A phenylalanine, its ring offering a flat, greasy surface, sits in a loop of the target, a kinase from Macrococcus (the sequence may be just one domain). The site includes this loop, others bearing histidines, and strands that mix hydrophobic and charged side chains. A 91-residue minibinder lays its first helix across it, and every mutation below falls in that helix. All structures and outcomes here come from computation, and none has been confirmed by experiment.

Target: MYFTLSHKTGKYIVEKIGDHPNGCLVQVINVINHPTQGDLHARKEVEGVFFHERKALSHLEKRIVDENLLKPYDGEVTDYVYSLKQALDKMTTKLNQEDTPFNQKSLSCLSQLKKDYETQYKTTF

Starting binder: GESEEERRRRLRILKTRLSIVYYLEYEAEDSFEQLEVFLTLLEMGPGGGDPGMVRMVRNMRRRKRAMRRYLRREFREAKEELEEMIEEVEQ

Backbone model:
């Protein structure tokens, strides 16, 4: 049984693998939406901001989440790396729709993250 | 005294420091969440029901919660101090 989960601006397909007093233990199967880049507190700002990279949750990464955040998912799942590539492409396309300082910094972060993912998953992005 | 250019630069530095404190707070909270996952896996795994293991996990949870509370207070105080400095520069 799979679920969708939003986690700190990313969206994922997860699998429930156990119970915890404070929620559900889940693991990551696919990336639907890649996390936005930069600071979560000063969203969309570039001045006076520590603008940093934000990685998607890794394949089979485990988290304890509130059961209320889990929405049943009855669709297909794919290879995790494939889903990560698709999520990155989708975000890149969206950022390219407008040439703003924020979007330019976000694209730079994604370029660096692709190199990090290549190392982590041993494949080209 | 201070030129407008120097004032804007100083303000930018203070705001960036505040942003870094928020980032460090985020990373600390994420680390505590991951530690909770690890403790839960110990409880669910082989030997998780052993009385010695149960005590150890309970003690580690208590220490984790205490450290989290301490760091939240420290981050709050750092943010408040920087916010005051920013207000002073903006006046």
């Amino acid at each position: 049984m799979y679920f969708t989960l939003s986690h700190k601006t990313g969206k994922y397909i997860v699998e429930k693998i156990g119970d915890h007093p404070n929620g559900c233990l889940v693991q990551v199967i696919n990336v639907i939406n890649h996390p936005t880049q930069g600071d979560l507190h000063a969203r969309k700002e570039v001045e006076g901001v520590f603008f940093h990279e934000r990685k998607a949750l890794s394949h089979l990464e485990k988290r304890i989440v509130d059961e209320n955040l889990l929405k049943p998912y009855d669709g297909e799942v794919t290879d995790y790396v494939y889903s990560l590539k698709q999520a990155l492409d989708k975000m890149t396309t969206k950022l390219n729709q407008e040439d703003t300082p924020f979007n330019q910094k976000s694209l730079s972060c994604l370029s660096q993250l692709k190199k990090d993912y290549e190392t982590q998953y041993k494949t080209t992005f | 005294g201070e030129s407008e250019e120097e004032r804007r630069r100083r303000l930018r530095i203070l705001k960036t420091r505040l942003s870094i404190v928020y980032y460090l707070e985020y990373e600390a909270e994420d680390s505590f969440e991951q530690l909770e996952v690890f403790l839960t896996l110990l409880e669910m795994g082989p030997g998780g029901g052993d009385p010695g293991m149960v005590r150890m996990v309970r003690n580690m949870r208590r220490r984790k919660r205490a450290m989290r509370r301490y760091l939240r207070r420290e981050f709050r105080e750092a943010k408040e101090e920087l916010e005051e400095m920013i207000e002073e520069v903006e006046q």

Each mutant is built on the running best and compared with it, beginning with the starting binder.

Problem. The binder's Tyr22 rests against the target's His41 and hydrogen-bonds to it. What does Y22M do?

Solution. It is predicted to boost binding, and the mutant becomes the running best. Met22 lies against His41 without the hydrogen bond. A flexible chain may fit the histidine better than a rigid ring does.

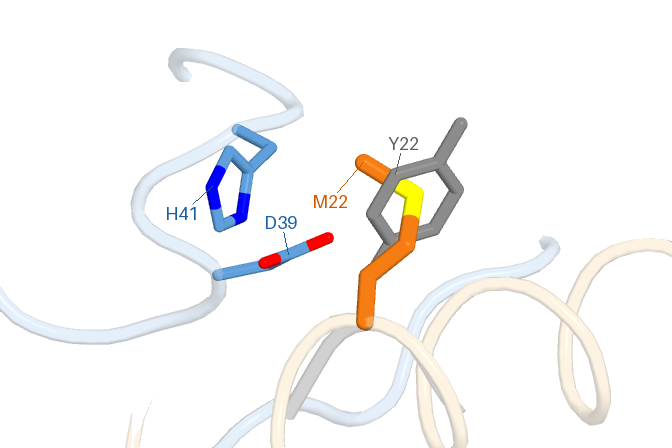
Y22M near the target's Asp39 and His41, with the old side chain gray, the new one orange and target residues blue. In every panel, a dashed line is a polar contact in that particular model; the text follows the consensus of the predictions, so the two can differ.

Problem. The binder's Tyr23 lies against the target's Phe50 and His52. How does Y23M fare?

Solution. This mutant underperforms in silico, so Tyr23 stays. Methionine reaches the same partners, but probably matches their rings less well than a flat aromatic face does.

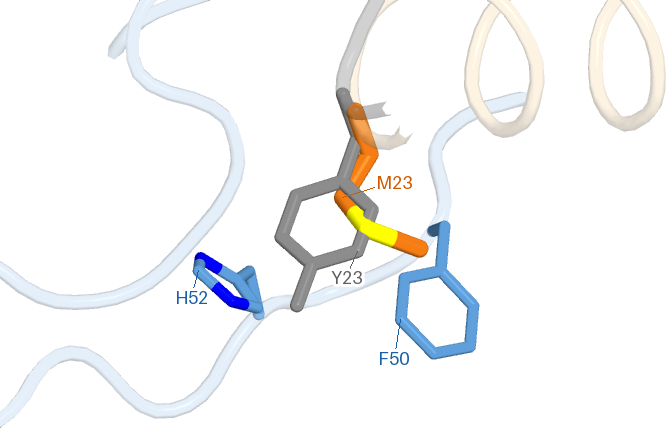
Y23M beside the target's Phe50 and His52.

Problem. The binder's Asp30 forms a salt bridge with the target's Arg63. What follows from D30P?

Solution. The mutant is far less likely to bind, by the model, which cannot place it on the target with confidence. Proline removes the charge and lacks the backbone NH that a helix uses for hydrogen bonding, so it may also distort the binding helix.

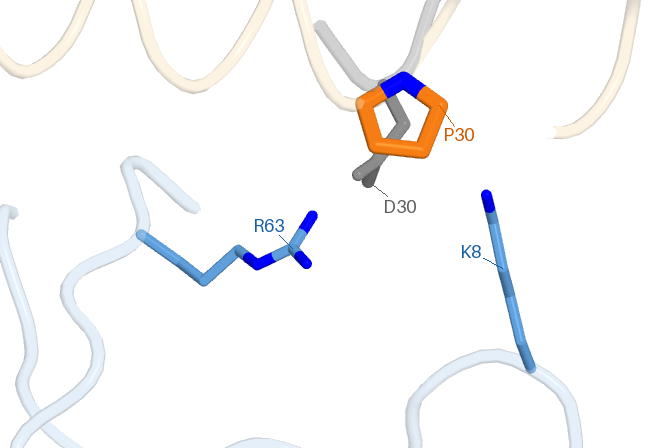
D30P with the target's Lys8 and Arg63.

Problem. The binder's Glu33 also pairs with the target's Arg63. What is the effect of E33A?

Solution. It is predicted to be harmless but brings no gain, and Glu33 stays. Ala33 makes no lasting contact with the target. This salt bridge seems dispensable, perhaps because Asp30 is there to pair with the same arginine.

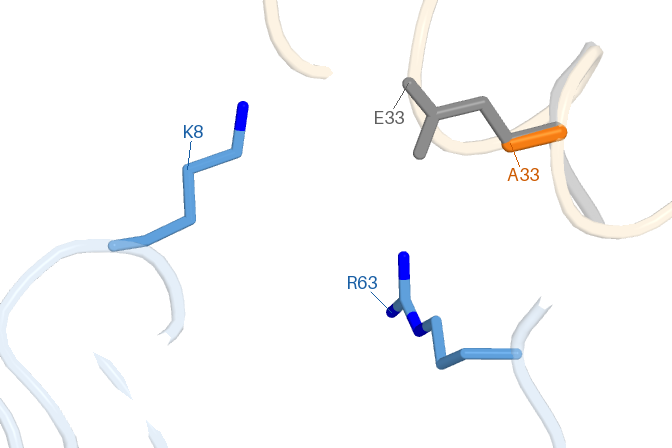
E33A with the target's Lys8 and Arg63.

Problem. Glu33 pairs with the target's Arg63, while the binder's Glu36 hydrogen-bonds to the target's His20 and touches both it and Ile64. How do E33D and E36P fare together?

Solution. The pair is predicted to diminish binding sharply and is dropped. No reliable bound arrangement emerges. A proline within the helix is the likelier culprit, since Asp33 keeps the negative charge, but neither mutation is tested alone.

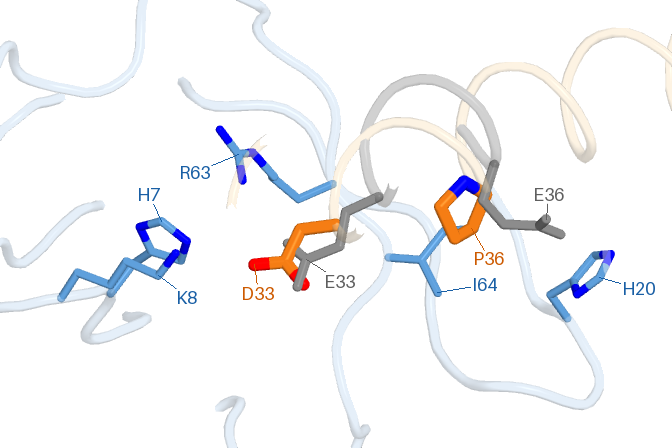
E33D and E36P among the target's His7, Lys8, His20, Arg63 and Ile64.

Problem. The binder's Asp30 and Glu33 both form salt bridges with the target's Arg63. What happens with D30T and E33R?

Solution. The mutant underperforms badly in silico, and its position on the target becomes uncertain. Removing both acids and adding an arginine plausibly turns attraction into repulsion near the target's Arg63 and Lys8. The share due to each mutation is unknown, and neither is kept.

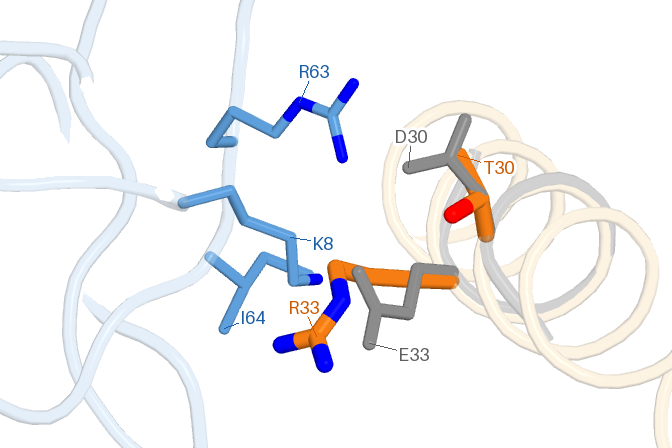
D30T and E33R, laid onto the earlier design's pose, with the target's Lys8, Arg63 and Ile64.

Problem. The binder's Met22 touches the target's His41, and Asp30 pairs with the target's Arg63. What comes of combining M22Y and D30E?

Solution. By the model, this mutant is less likely to bind, and it is set aside. Tyr22 touches His41, while the longer Glu30 forms salt bridges with both Lys8 and Arg63. Elsewhere, the binder's Thr40 gains the target's Ile64, but Tyr26 loses the target's Leu40 and Glu36 loses His20. Undoing Y22M could account for the decline, so Glu30 cannot be judged separately.

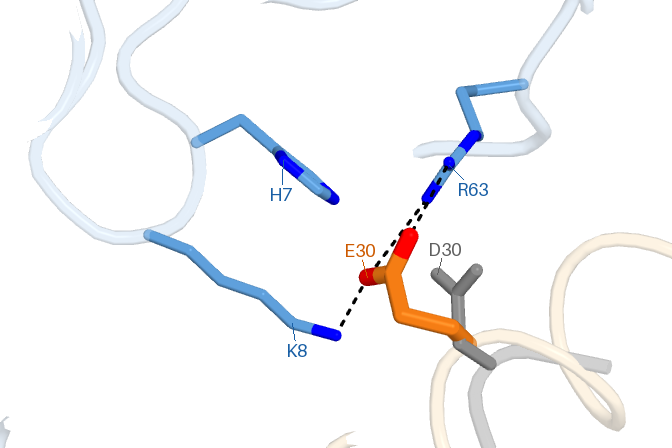
D30E with the target's His7, Lys8 and Arg63.

Problem. The binder's Tyr23 meets the target's Phe50 and His52. How does Y23F compare?

Solution. Predicted binding is about the same, and the running best keeps tyrosine. Phe23 touches the same residues, which suggests that the ring does the work and the hydroxyl adds little.

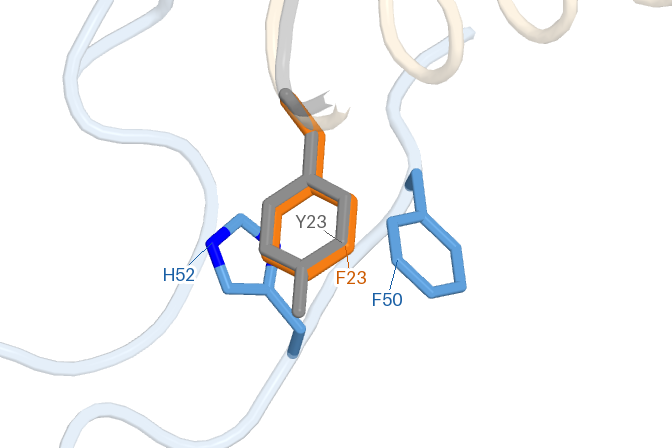
Y23F beside the target's Phe50 and His52.

Problem. The binder's Thr16 only grazes the target's Gly48, Val49 and Phe50. What does T16I do?

Solution. The mutant performs about equally in silico and is not adopted. Ile16 settles against Gly48 and Val49, but the added hydrophobic contact brings no evident benefit.

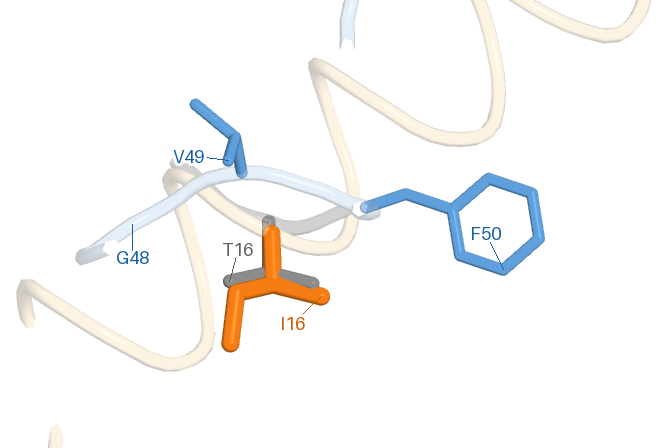
T16I along the target's Gly48, Val49 and Phe50.

Problem. Consider again the binder's Tyr23, against the target's Phe50 and His52. What is the effect of Y23T?

Solution. It is predicted to be very harmful, and Tyr23 remains. Thr23 still touches both residues, but a short, branched side chain presumably covers much less of them. The series points to a need for an aromatic ring: phenylalanine substitutes, methionine falls short, and threonine falls far short.

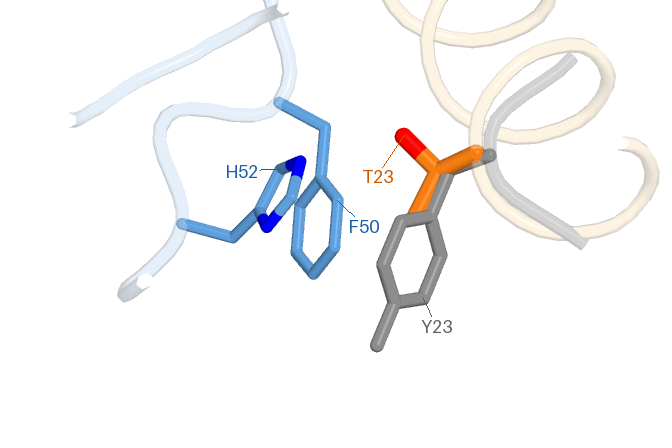
Y23T beside the target's Phe50 and His52.

Problem. The binder's Leu41 leans on the target's Lys62. How does L41A fare?

Solution. The mutation is predicted to diminish binding and is discarded. Ala41 has no steady partner, and the binder's Glu36 and Thr40 lose their hydrogen bonds to the target's His20. Leucine may brace this end of the helix by resting on the lysine's hydrocarbon stem.

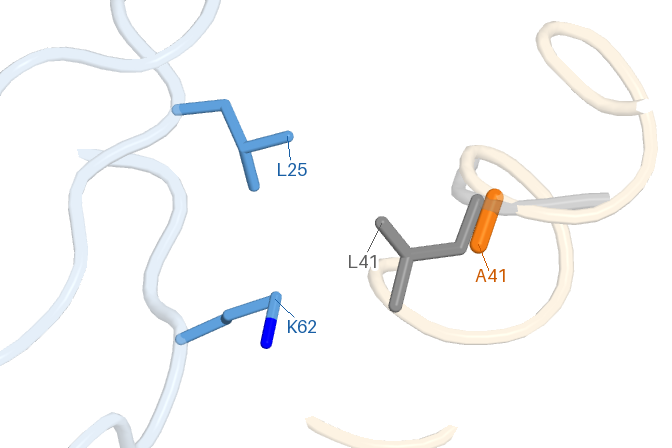
L41A with the target's Leu25 and Lys62.

Problem. The binder's Glu36 hydrogen-bonds to the target's His20 and touches Ile64, while Leu41 rests on the target's Lys62. What follows from E36D with L41Q?

Solution. Together they are predicted to be harmful, and neither is carried forward. Asp36 loses His20 and only brushes Ile64, while Gln41 still touches Lys62. The shorter acid probably cannot reach the histidine, though the more polar residue at 41 may also cost something.

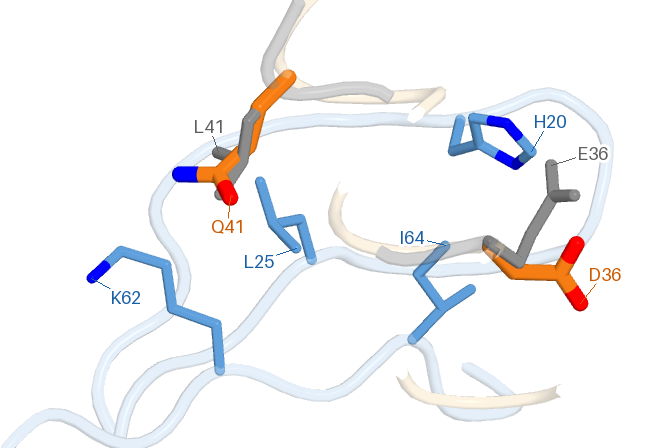
E36D and L41Q among the target's His20, Leu25, Lys62 and Ile64.

Problem. The binder's Met22 lies against the target's His41. How does M22Q compare?

Solution. The model finds this mutant about as likely to bind, so Met22 stays. Gln22 keeps the His41 contact. Glutamine is polar but resembles methionine in length and flexibility, suggesting that shape matters more here than greasiness.

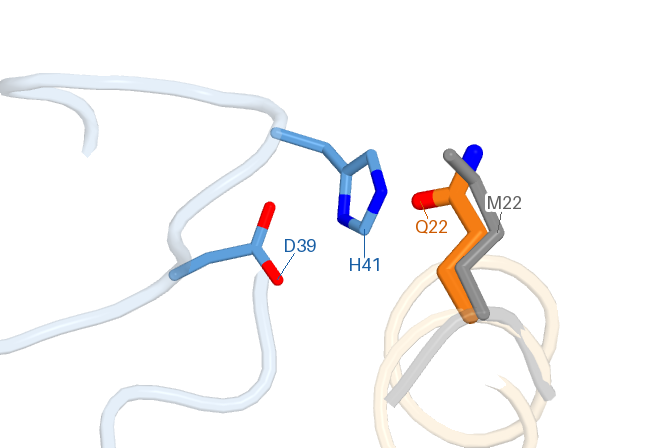
M22Q near the target's Asp39 and His41.

Problem. The binder's Arg12 makes only glancing contact with the target's Glu47 and Gly48. What does R12L do?

Solution. It is predicted to be harmless, with no advantage, and Arg12 is retained. Leu12 rests against Glu47. This position at the edge of the interface appears to contribute little with either side chain.

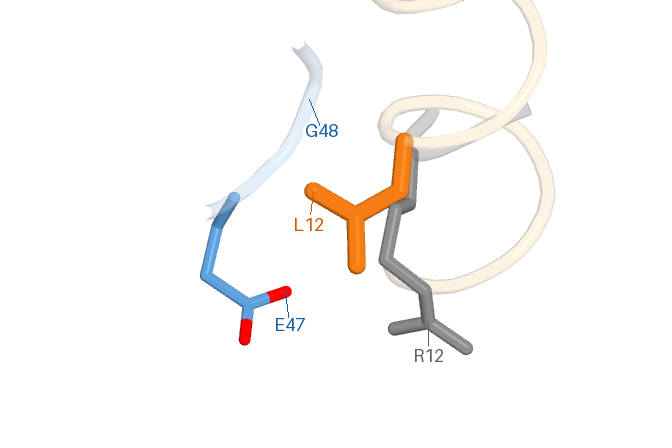
R12L near the target's Glu47 and Gly48.

Problem. The binder's Met22 touches the target's His41, and Val37 sits on the target's Lys62, Arg63 and Ile64. What comes of M22H with V37S?

Solution. The mutant underperforms in silico and is dropped. His22 touches His41 and hydrogen-bonds to the target's Asp39. Ser37 keeps Arg63 and hydrogen-bonds to the Ile64 backbone, but loses Lys62. The binder's Tyr26, Glu33 and Glu36 pick up the target's Arg54, His7 and Asn22 respectively, while Glu36 leaves His20 and Ile64. The new polar contacts may not repay the loss of valine's hydrophobic fit, although the ring at 22 could also be responsible.

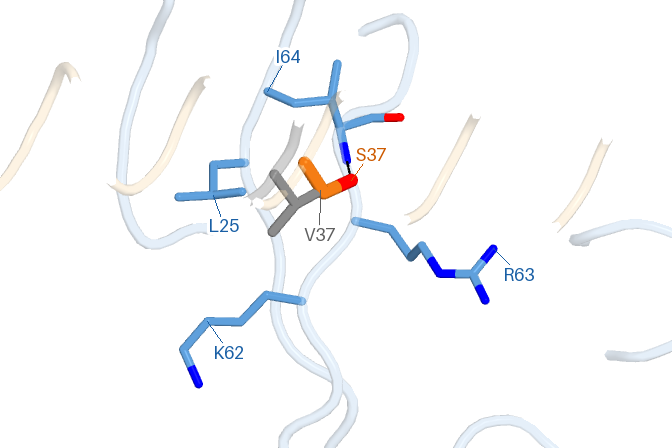
V37S against the target's Leu25, Lys62, Arg63 and Ile64.

Problem. The binder's Ile20 touches the target's Phe50, and Glu33 pairs with the target's Arg63. How do I20F and E33N fare together?

Solution. This mutant is more likely to bind, by the model, and becomes the running best. Phe20 lies against Phe50, and Asn33 trades the salt bridge for a hydrogen bond to the target's Ile64 backbone. The binder's Gln34 now hydrogen-bonds to the Lys62 backbone and Val37 reaches the target's Leu25, while Tyr26 leaves Lys8. Contact between the rings, a closer fit along the strand, or both may explain the gain. Neither mutation can be credited alone.

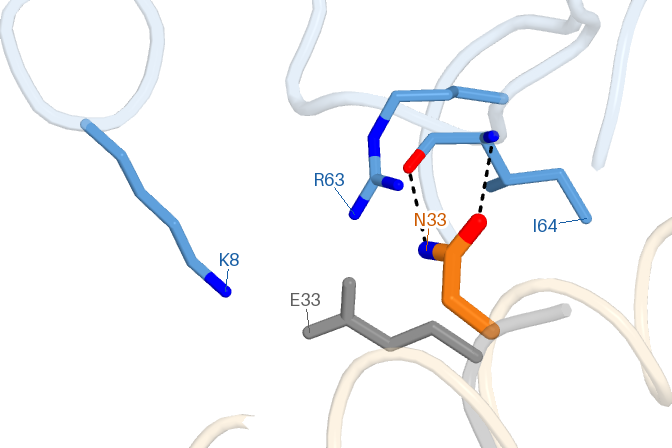
E33N with the target's Lys8, Arg63 and Ile64.

Problem. The binder's Tyr26 now touches the target's Leu40 and His41 and hydrogen-bonds to the histidine. What is the effect of Y26D?

Solution. It is predicted to be helpful, and Asp26 joins the running best. Aspartate keeps the contact and hydrogen bond with His41 but gives up Leu40. The contacts alone do not explain the improvement. A compact acid may simply suit a spot near a histidine and the target's positively charged Lys8.

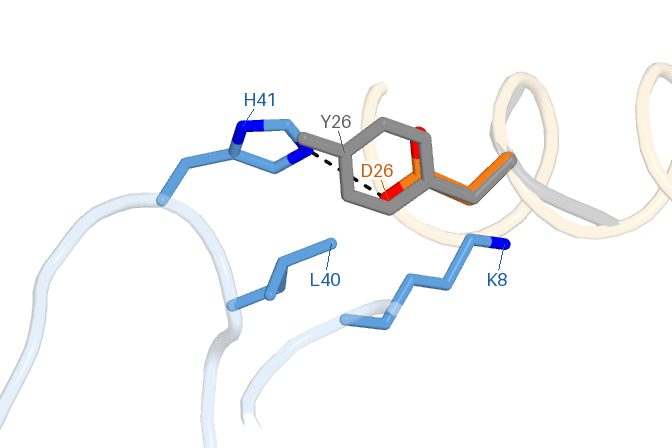
Y26D with the target's Lys8, Leu40 and His41.

Problem. In this running best, the binder's Thr16 touches the target's Val49 and shares a backbone-to-backbone hydrogen bond with Gly48. What does T16I do here?

Solution. Predicted binding again hardly changes, so Thr16 stays. Ile16 rests against Gly48 and Val49, and the backbone hydrogen bond is no longer seen. The gain and the loss may cancel, or both may be minor.

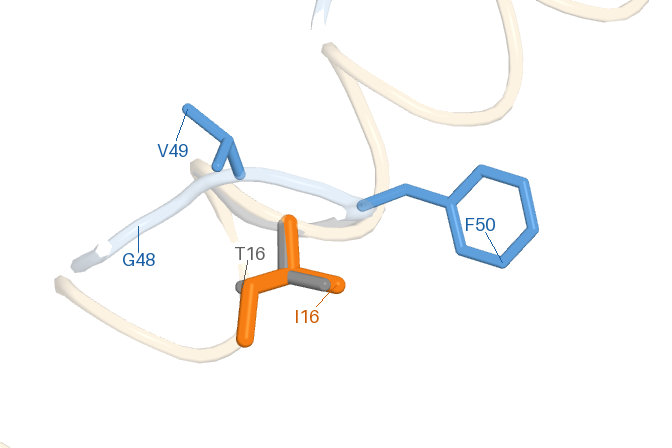
T16I along the target's Gly48, Val49 and Phe50.

The best design overall carries I20F, Y22M, Y26D and E33N. It far outperforms the starting binder in silico, and its interface is predicted with confidence.

Final binder: GESEEERRRRLRILKTRLSFVMYLEDEAEDSFNQLEVFLTLLEMGPGGGDPGMVRMVRNMRRRKRAMRRYLRREFREAKEELEEMIEEVEQ

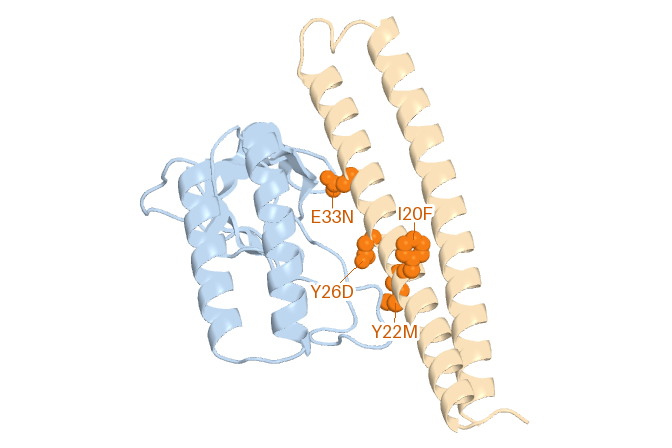
The final complex, with the target pale blue, the binder pale orange and side chains that differ from the start shown as orange spheres.

The predictions favor an unbroken helix that matches the target's loops at one end and its strands at the other. Against the target's Phe50 and His52, they favor an aromatic ring at binder position 23, either tyrosine or phenylalanine. Phe20 also meets Phe50, though its benefit is seen only together with Asn33. Beside the target's His41, they favor a flexible methionine or glutamine at 22 and a small, hydrogen-bonding aspartate at 26.

Along the strands, the favored binder has Asp30 facing the target's Lys8 and Arg63, while position 33 needs no charge and can use asparagine to reach the Ile64 backbone. Leu41 rests on the target's Lys62, Val37 covers Leu25 and Lys62 through Ile64, and Glu36 is long enough to reach His20. The case for Val37 and Glu36 rests on paired mutations and is less certain.

The predictions argue against proline in this helix, replacing the acids near Arg63 with a net positive charge, removing the ring at 23, and trimming Leu41 to alanine. Extra hydrophobic contact at positions 12 and 16 brings no predicted gain.